# Learning what a DNA repair protein's surface asks of a three-helix minibinder

The target is a methylated-DNA–protein-cysteine methyltransferase from Bacillota, a member of the family that repairs DNA by moving alkyl groups from damaged guanine onto one of its own cysteines. The chain used here may be a single domain of a longer protein.

Target sequence: MIYFRRVATPLGIFLVASSEKGVCRVGLPGEDEGGFTEELERIYGKSYILDEDACSIKNPFNDKLREELMGYFEGGLREFTVPLDLRGTRFQRMVWREVLKIPYGRVKSYGQIAKALGKPGAARAVGMANNKNPLPILVPCHRVVGCDGSLVGYGGGLNLKKFLLKLEGVKFSGERCIIDEVS

The site is a shallow, mostly greasy surface built from several parts of the fold. A strand and loop run from A8 to I13, with P10 and L11 exposed. Beside them lie a helix carrying M70, F73 and E74, and another carrying N159, L160, F163 and L167. P29 sits in a loop at one side. Charge gathers at the edges: R5, R6 and K166 are positive, while D53, E74 and E175 are negative.

The binder is a 66-residue minibinder with three helices.

Starting design: MSEEERFEEIMERYLRRMFGDNPERARGFARIMRESIKNDPELRRLFVTLFARAASLYLRRRRRRR

Computed backbone of the complex, before any changes:
């Protein structure tokens, strides 16, 4: 059973979905709800999708994620602790686990992630896996940037990526973030 | 009305509607939003769109739940 709900945040309405194992999908503000639910139905089957806002049944992971998202946008929460149900290819999961290691307020390049995986020639493949991240914010794909500090791409658009990095205290020179160990 | 004054009105209306029961939280995020949109009209327009959409969806849900 997949439980989804709408979560009001200072940034707007997130779409969140959890299985019995953990949070399995997040839709950034501005994502079309019809498209979000259609994808859940395609992956999990229509009869297995439950809209928490249409009934009284709640998944505790969605409630915990709501609290943690609020803490994140207020600047008080630096690490998400809600369990994650990450589904993807082995390579995608390897990439996402390395991305999870990037601390709040820090960035890494696609090449640095590839090197950490023991695959120093795989920066482009890392970028593709990063772009397929089902759990934006929680798996902090917005913290992965070009080696020159360029933002390159983001599922919610580059303006949102820039905002998230600024929220976390990452410094910018024009449209390029400054890559360093300390901010 | 300037674009910045319009943003303030829309943002404050959204934050009051969604977080009016916790004014300190709303005030803190308003400060972060203002800082983020300084000299960034594209980001300001994005947030206006997101706030308007969220408010509309929230009102429809309350009527359905009665």
């Amino acid at each position: 059973m997949i439980y989804f709900r709408r979560v009001a945040t200072p940034l707007g309405i997130f779409l969140v979905a959890s299985s019995e194992k953990g949070v399995c999908r997040v839709g950034l503000p501005g994502e079309d709800e019809g498209g979000f639910t259609e994808e859940l139905e395609r992956i999990y089957g229509k009869s297995y999708i439950l809209d928490e806002d249409a009934c009284s049944i709640k998944n505790p992971f969605n409630d915990k994620l709501r609290e943690e998202l609020m803490g994140y946008f207020e600047g008080g929460l630096r690490e998400f602790t809600v369990p994650l149900d990450l589904r993807g290819t082995r390579f995608q999961r390897m990439v996402w686990r390395e991305v999870l290691k990037i601390p709040y307020g820090r960035v890494k390049s696609y090449g640095q992630i590839a090197k950490a995986l023991g695959k120093p020639g795989a920066a482009r493949a890392v970028g593709m896996a990063n772009n397929k991240n089902p759990l934006p914010i929680l798996v902090p794909c917005h913290r992965v940037v070009g080696c020159d500090g360029s933002l390159v791409g983001y599922g919610g658009g580059l303006n949102l990526k820039k905002f998230l990095l600024k929220l976390e205290g990452v410094k910018f020179s024009g449209e390029r973030c400054i890559i360093d160990e300390v901010s | 009305m300037s674009e910045e004054e319009r943003f303030e009105e829309i943002m404050e209306r959204y934050l009051r509607r969604m977080f009016g029961d916790n004014p300190e939280r709303a005030r803190g995020f308003a400060r972060i939003m203002r800082e983020s949109i300084k000299n960034d009209p594209e980001l300001r327009r994005l947030f206006v769109t997101l706030f308007a959409r969220a408010a509309s969806l929230y009102l429809r849900r309350r009527r359905r739940r009665r």

In the starting model, helix 1 lies over the strand and loop around P10, helix 2 places F29 among P10, L11, F73 and F163, and helix 3 runs from N159 past P29 towards R6 and D53. All structures and all binding outcomes below are computed; none has been measured. Each mutant is compared with the running best, which at first is the starting design.

## 1. L43→M

Position 43 is near the start of helix 3, facing the target's N159 and F163. Predicted affinity of the binder for the target following L43→M, with the running best as reference, increases. L43 packs against N159 and F163; M43 keeps both and also reaches K162. The likely reason is that the longer, unbranched side chain covers more of this surface. M43 is carried forward.

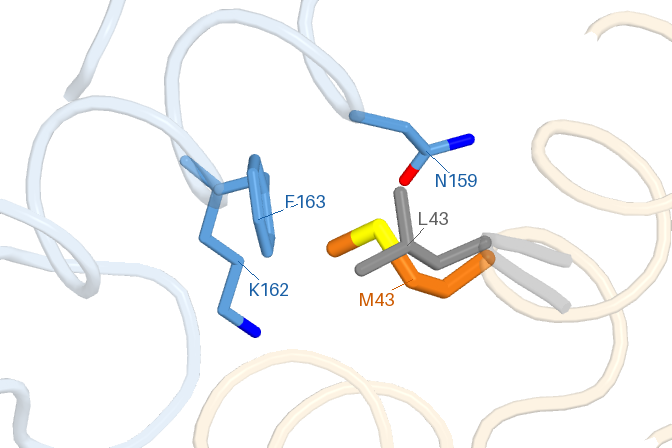
L43→M, with the old side chain in gray, the new one in orange and target residues N159, K162 and F163 in blue. These views use one predicted model apiece and draw its polar contacts as dashes; the text counts only contacts that most of the models share.

## 2. L50→G and R61→K

Both positions are on helix 3: L50 packs on the target's P29, and R61 sits against R6 while forming a salt bridge with D53. Next to the running best, the double mutant is predicted to bind the target far worse. G50 has no side chain to cover P29, and K61 ends up near R5, a like charge, without the D53 bridge. The binder also settles differently, costing R25 its salt bridge with E74 and F29 its contact with L11. Lost greasy cover at position 50 probably contributes, but the two mutations are not separated. Neither is kept.

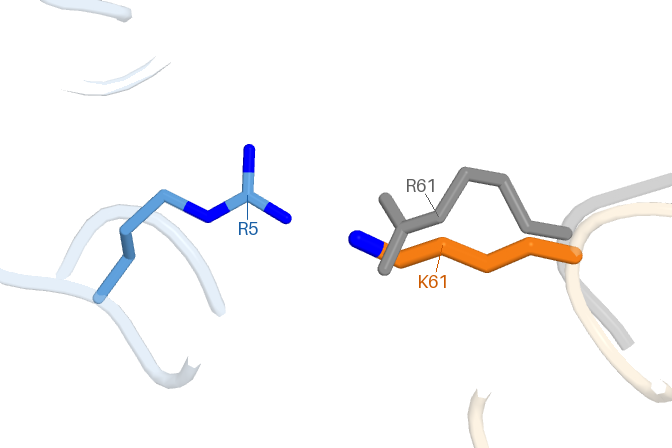
R61→K near target residue R5, with the old binder laid onto the new pose.

## 3. R61→L

This mutant changes R61 alone, near the end of helix 3. With the running best as the baseline, R61→L is predicted to keep affinity for the target about level. R61 pairs with the target's D53 but also lies close to R6, which repels it. L61 makes no lasting contact, while its neighbor L57 now packs on R6. Perhaps losing the attraction and the repulsion together roughly cancels out. The running best keeps R61.

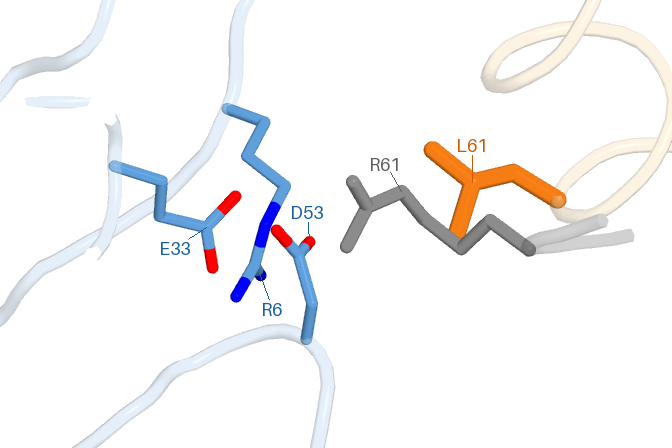
R61→L, with target residues R6, E33 and D53.

## 4. S36→A and K38→R

S36 is on helix 2, at the fringe of the target's F163 and K166; K38, near that helix's end, touches nothing on the target. For S36→A with K38→R, the model expects binding to fall sharply. Neither new side chain finds a stable partner, and the binder shifts: F19 loses P10, R25 no longer packs on E74, and F29 trades L11 for M70. The loss follows the shift, but the contacts at 36 and 38 do not explain why the shift happens. Both mutations are dropped.

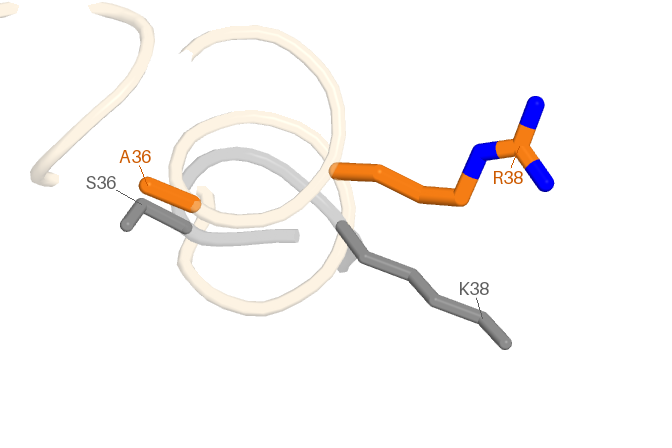
S36→A and K38→R, with the old binder laid onto the new pose and no target residue close enough to be drawn.

## 5. L46→F and F47→M

These neighbors sit mid-helix 3, L46 on the target's N159 and L160, F47 on L11 and F163. Predicted affinity for the target after L46→F and F47→M: essentially unchanged. F46 holds the same two residues as L46, whereas M47 keeps F163 and gives up L11. Elsewhere, F29 loses L11 and F163 and L50 loses P29, while F19 gains A8 and F29 gains E74. All four side chains are large and nonpolar, which may be why the total holds, though one mutation could be masking the other. The running best stays as it was.

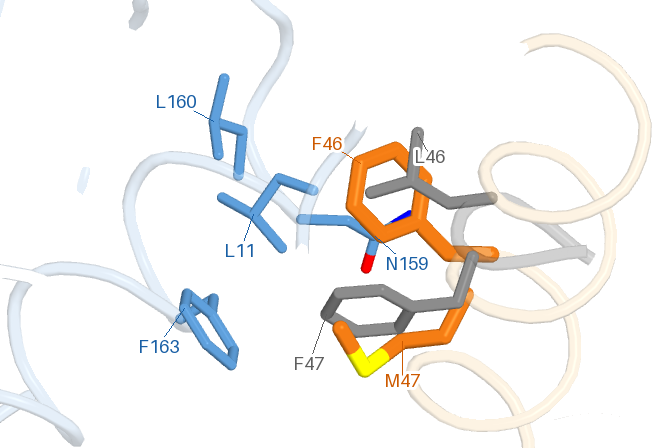
L46→F and F47→M, with target residues L11, N159, L160 and F163.

## 6. Y14→A and M43→L

Y14, on helix 1, packs on the target's P10 and hydrogen-bonds to the backbone of T9; M43 is the methionine gained earlier. Predicted affinity of the binder for the target following Y14→A and M43→L, with the running best as reference, decreases greatly. The model cannot place this mutant reliably, so its new contacts cannot be read. M43→L simply restores the starting residue, which cost much less by itself, so the heavier loss probably owes much to Y14→A, which removes both the ring and its hydrogen-bonding group. Y14 and M43 remain.

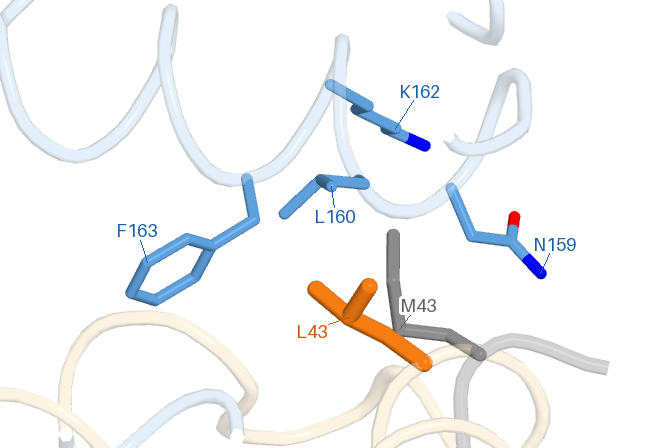
M43→L, with target residues N159, L160, K162 and F163.

## 7. F29→M and E42→M

F29, on helix 2, is surrounded by the target's P10, L11, F73 and F163; E42, at the start of helix 3, only grazes N159. Next to the running best, the F29→M, E42→M variant is predicted to bind the target far worse. No dependable placement emerges, so only the old contacts can guide the reading. F29 has much more to lose than E42, and a flexible methionine probably replaces its flat ring poorly, though the pair is not separated. F29 and E42 stay.

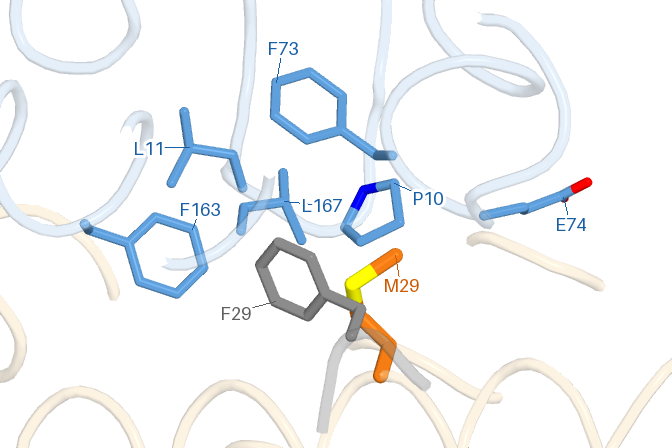
F29→M, laid onto the earlier design's pose, with target residues P10, L11, F73, E74, F163 and L167.

## 8. R25→Y and R61→K

R25, on helix 2, packs on the target's E74 and forms a salt bridge with it; R61 is again the residue beside R6 and D53. With the running best as the baseline, R25→Y plus R61→K is predicted to lower affinity for the target by a wide margin. The mutant has no trustworthy pose. Tyrosine is uncharged and cannot keep the salt bridge with E74, a plausible cause, but R61→K changes alongside it. Both arginines are retained.

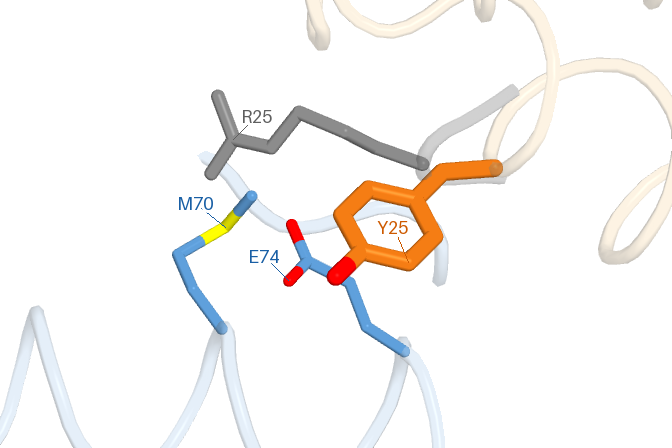
R25→Y, laid onto the earlier design's pose, with target residues M70 and E74.

## 9. F51→L and R61→Y

F51, on helix 3, sits at the margin of the target's P10 and L11, and R61 lies further along the same helix. For F51→L with R61→Y, the model expects binding to fall steeply. L51 loses even that marginal contact. Y61 still packs on R6 but gives up the salt bridge with D53. The binder moves as well, and F29 exchanges L11 for M70. The smaller leucine may support the interface less well, but the contacts do not say which mutation matters more. Neither is adopted.

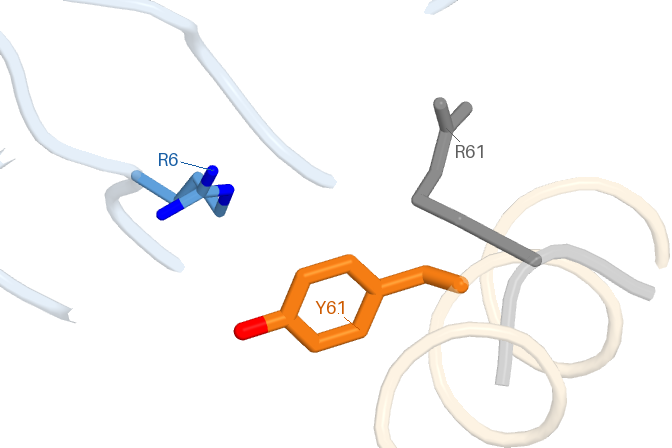
R61→Y beside target residue R6, with the old binder laid onto the new pose.

## 10. R25→Y and R61→P

The same two positions change again, with proline now at 61. Predicted affinity for the target after R25→Y and R61→P: strongly reduced. Once more the modelled complex is too uncertain to read. The uncharged tyrosine again faces the loss of the E74 bridge, while proline tends to disrupt a helix, so either mutation could be responsible. The running best is untouched.

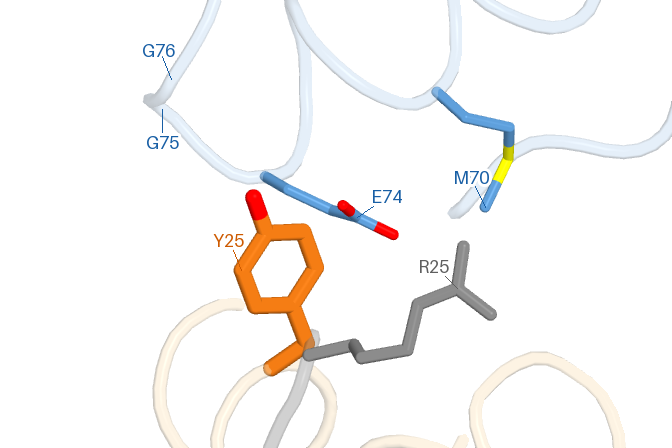
R25→Y, laid onto the earlier design's pose, with target residues M70, E74, G75 and G76.

## 11. Y14→H and L46→Y

Y14 is the helix 1 residue over the target's T9 and P10; L46 is the helix 3 residue over N159 and L160. Predicted affinity of the binder for the target following Y14→H and L46→Y, with the running best as reference, increases. H14 hydrogen-bonds to the backbone of P10 instead of T9. Y46 keeps N159 and L160 and adds a hydrogen bond to the backbone of G156. M43 loses F163 and A54 loses I13. A ring that can also hydrogen-bond probably suits position 46, though the gain belongs to the pair. H14 and Y46 are both carried forward.

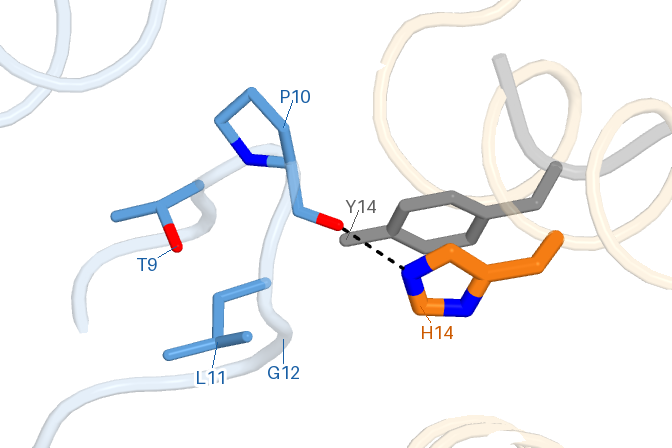
Y14→H, with target residues T9, P10, L11 and G12.

## 12. F29→L and Y46→Q

F29 is still held by the target's P10, L11, F73 and F163, and Y46 is the tyrosine just introduced. Next to the running best, the F29→L, Y46→Q variant is predicted to bind the target far worse. Its placement is unreliable. Both mutations remove an aromatic ring from a packed position, which probably hurts, but their shares cannot be told apart. F29 and Y46 stay.

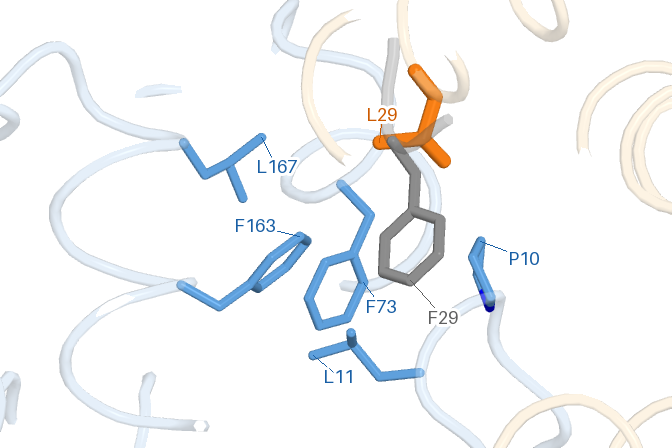
F29→L, with target residues P10, L11, F73, F163 and L167.

## 13. F29→Y and R61→N

Here F29 keeps a ring but gains a hydroxyl, while R61 loses its charge. With the running best as the baseline, F29→Y plus R61→N is predicted to lower affinity for the target severely. Y29 still packs on P10, F73 and F163 but not L11; N61 makes no stable contact and forfeits the D53 bridge. Y46 also loses its hydrogen bond to G156. A polar hydroxyl may fit poorly in such greasy surroundings, although R61→N could share the blame. The running best is unchanged.

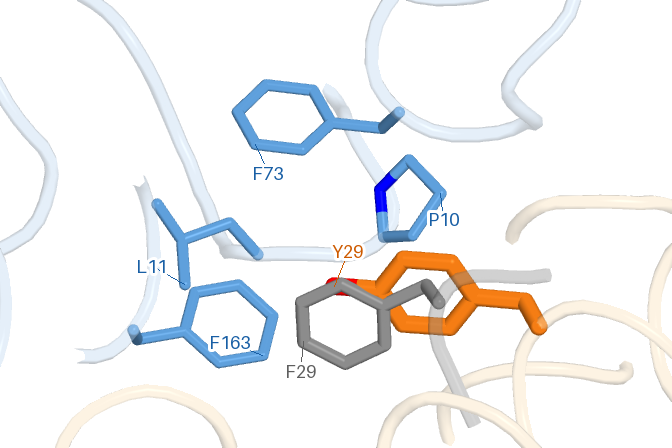
F29→Y, with target residues P10, L11, F73 and F163.

## 14. M18→V and S36→A

M18, on helix 1, packs on the target's G12; S36, on helix 2, skirts F163 and K166. For M18→V with S36→A, the model expects binding to rise. V18 packs on T9 and M70, and A36 now rests on F163. H14 gains a hydrogen bond to the backbone of T9 and packs on P10, while A54 recovers I13. Small nonpolar side chains probably sit more comfortably against these greasy neighbors, but the gain is shared. V18 and A36 both join the running best.

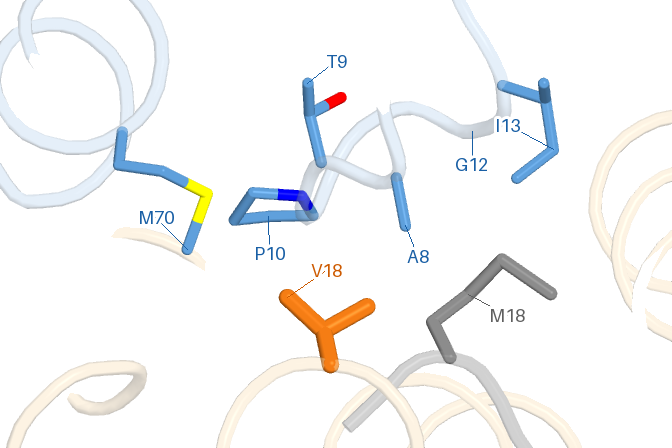
M18→V, with target residues A8, T9, P10, G12, I13 and M70.

## 15. E42→R and F47→L

Both mutations are on helix 3, E42 near the target's N159 and F47 against L11 and F163. Predicted affinity for the target after E42→R and F47→L: reduced. R42 forms a new salt bridge with E175, but L47 keeps only F163. The binder shifts, H14 loses its hydrogen bond to T9, and V18 leaves M70. The smaller, ringless leucine probably covers L11 less well, and the added bridge does not make up the difference. E42 and F47 are kept.

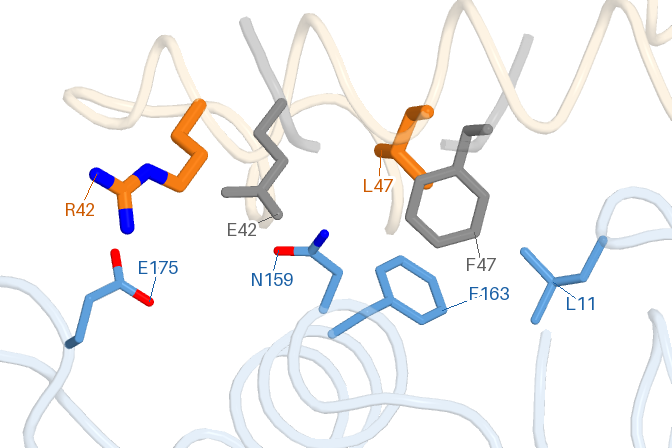
F47→L and E42→R, with target residues L11, N159, F163 and E175.

## 16. L50→H

L50, on helix 3, packs on the target's P29, and it changes alone here. Predicted affinity of the binder for the target following L50→H, with the running best as reference, decreases. H50 still packs on P29 and even hydrogen-bonds to its backbone. The gained bond makes the result hard to explain from contacts; perhaps a polar ring pays more to leave water than leucine does. L50 stays.

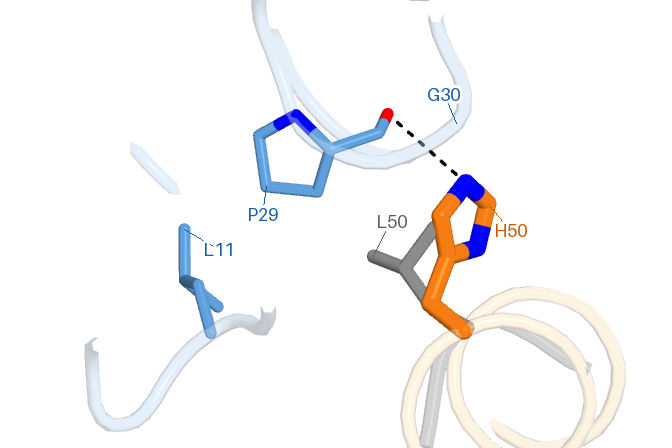
L50→H, with target residues L11, P29 and G30.

## 17. M33→L and N39→G

M33, on helix 2, packs on the target's F163; N39, in the loop before helix 3, touches nothing. Next to the running best, the M33→L, N39→G variant is predicted to bind the target about equally well. L33 keeps F163, and G39 is as free of contacts as N39. H14 loses T9 and P10 and A36 loses F163, while V18 gains P10 and L50 gains L11. Swapping one mid-sized nonpolar side chain for another probably changes little at 33. Neither mutation is carried forward.

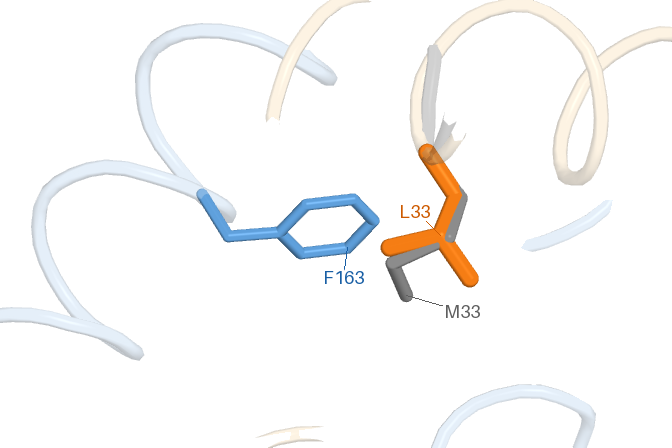
M33→L, with target residue F163.

## 18. R25→K and D40→E

R25, on helix 2, bridges to the target's E74; D40, in the loop before helix 3, bridges to K162 but lies near the like-charged E175. With the running best as the baseline, R25→K plus D40→E is predicted to keep affinity for the target about level. K25 maintains both the packing and the salt bridge with E74. E40 still pairs with K162 and adds K166, with E175 still close by. Preserving each charge probably preserves the balance. The running best keeps R25 and D40.

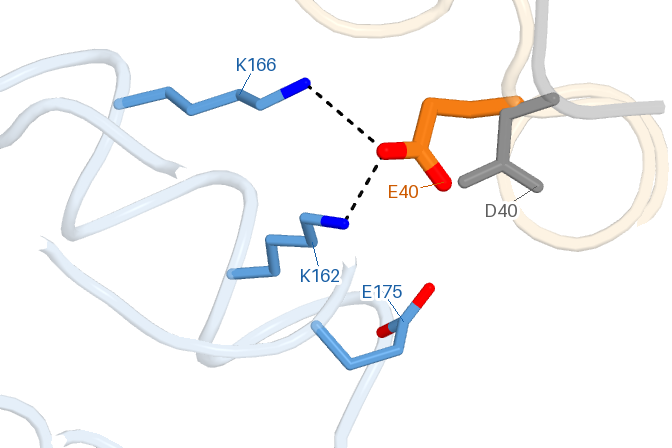
D40→E, with target residues K162, K166 and E175.

## The best design

The overall best is the design carrying L43→M, Y14→H, L46→Y, M18→V and S36→A. It is predicted to bind far better than the starting design, and its modelled interface is confident.

Final design: MSEEERFEEIMERHLRRVFGDNPERARGFARIMREAIKNDPEMRRYFVTLFARAASLYLRRRRRRR

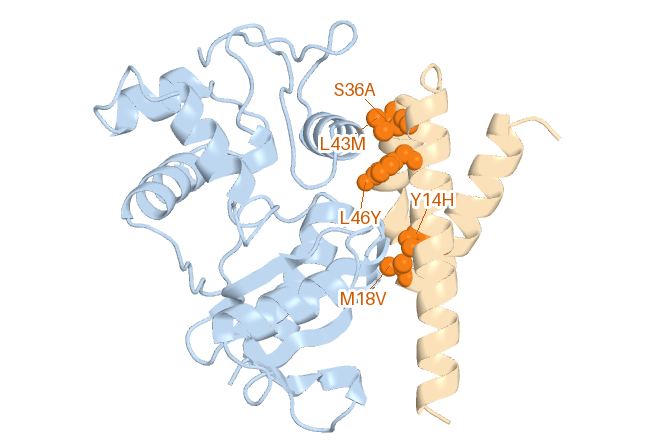
The whole final complex, with the target in pale blue, the binder in pale orange and the side chains that differ from the start as orange spheres.

## What this target wants from a binder

The predictions favor a greasy, well-filled center. F29 appears to be its anchor, among the target's P10, L11, F73 and F163: methionine, leucine and tyrosine all coincide with large losses there, though always beside a second mutation. L50 should stay nonpolar over P29, since histidine alone weakens predicted binding. Position 47 calls for a large nonpolar side chain; phenylalanine is the safest choice, and methionine is tolerated in one pair.

Around that center, size and hydrogen bonding both matter. Methionine is favored over leucine at 43, beside N159 and K162. Position 46 accepts phenylalanine in a neutral pair and tyrosine in an improved one. Position 14 seems to need a ring that can hydrogen-bond to the backbone near T9 and P10, and alanine looks costly. Valine at 18 and alanine at 36 help together, but alanine at 36 also appears in a losing pair, so its value depends on context.

At the edges, a positive charge at 25 should face E74; lysine is tolerated, whereas tyrosine appears in two heavy losses. A negative charge at 40 suits K162. Position 61 is less demanding than its salt bridge suggests, because leucine alone does no predicted harm.

What to avoid, then, is trimming or adding polarity to the greasy center, removing the charge that faces E74, or trusting a new hydrogen bond or salt bridge to repay lost packing.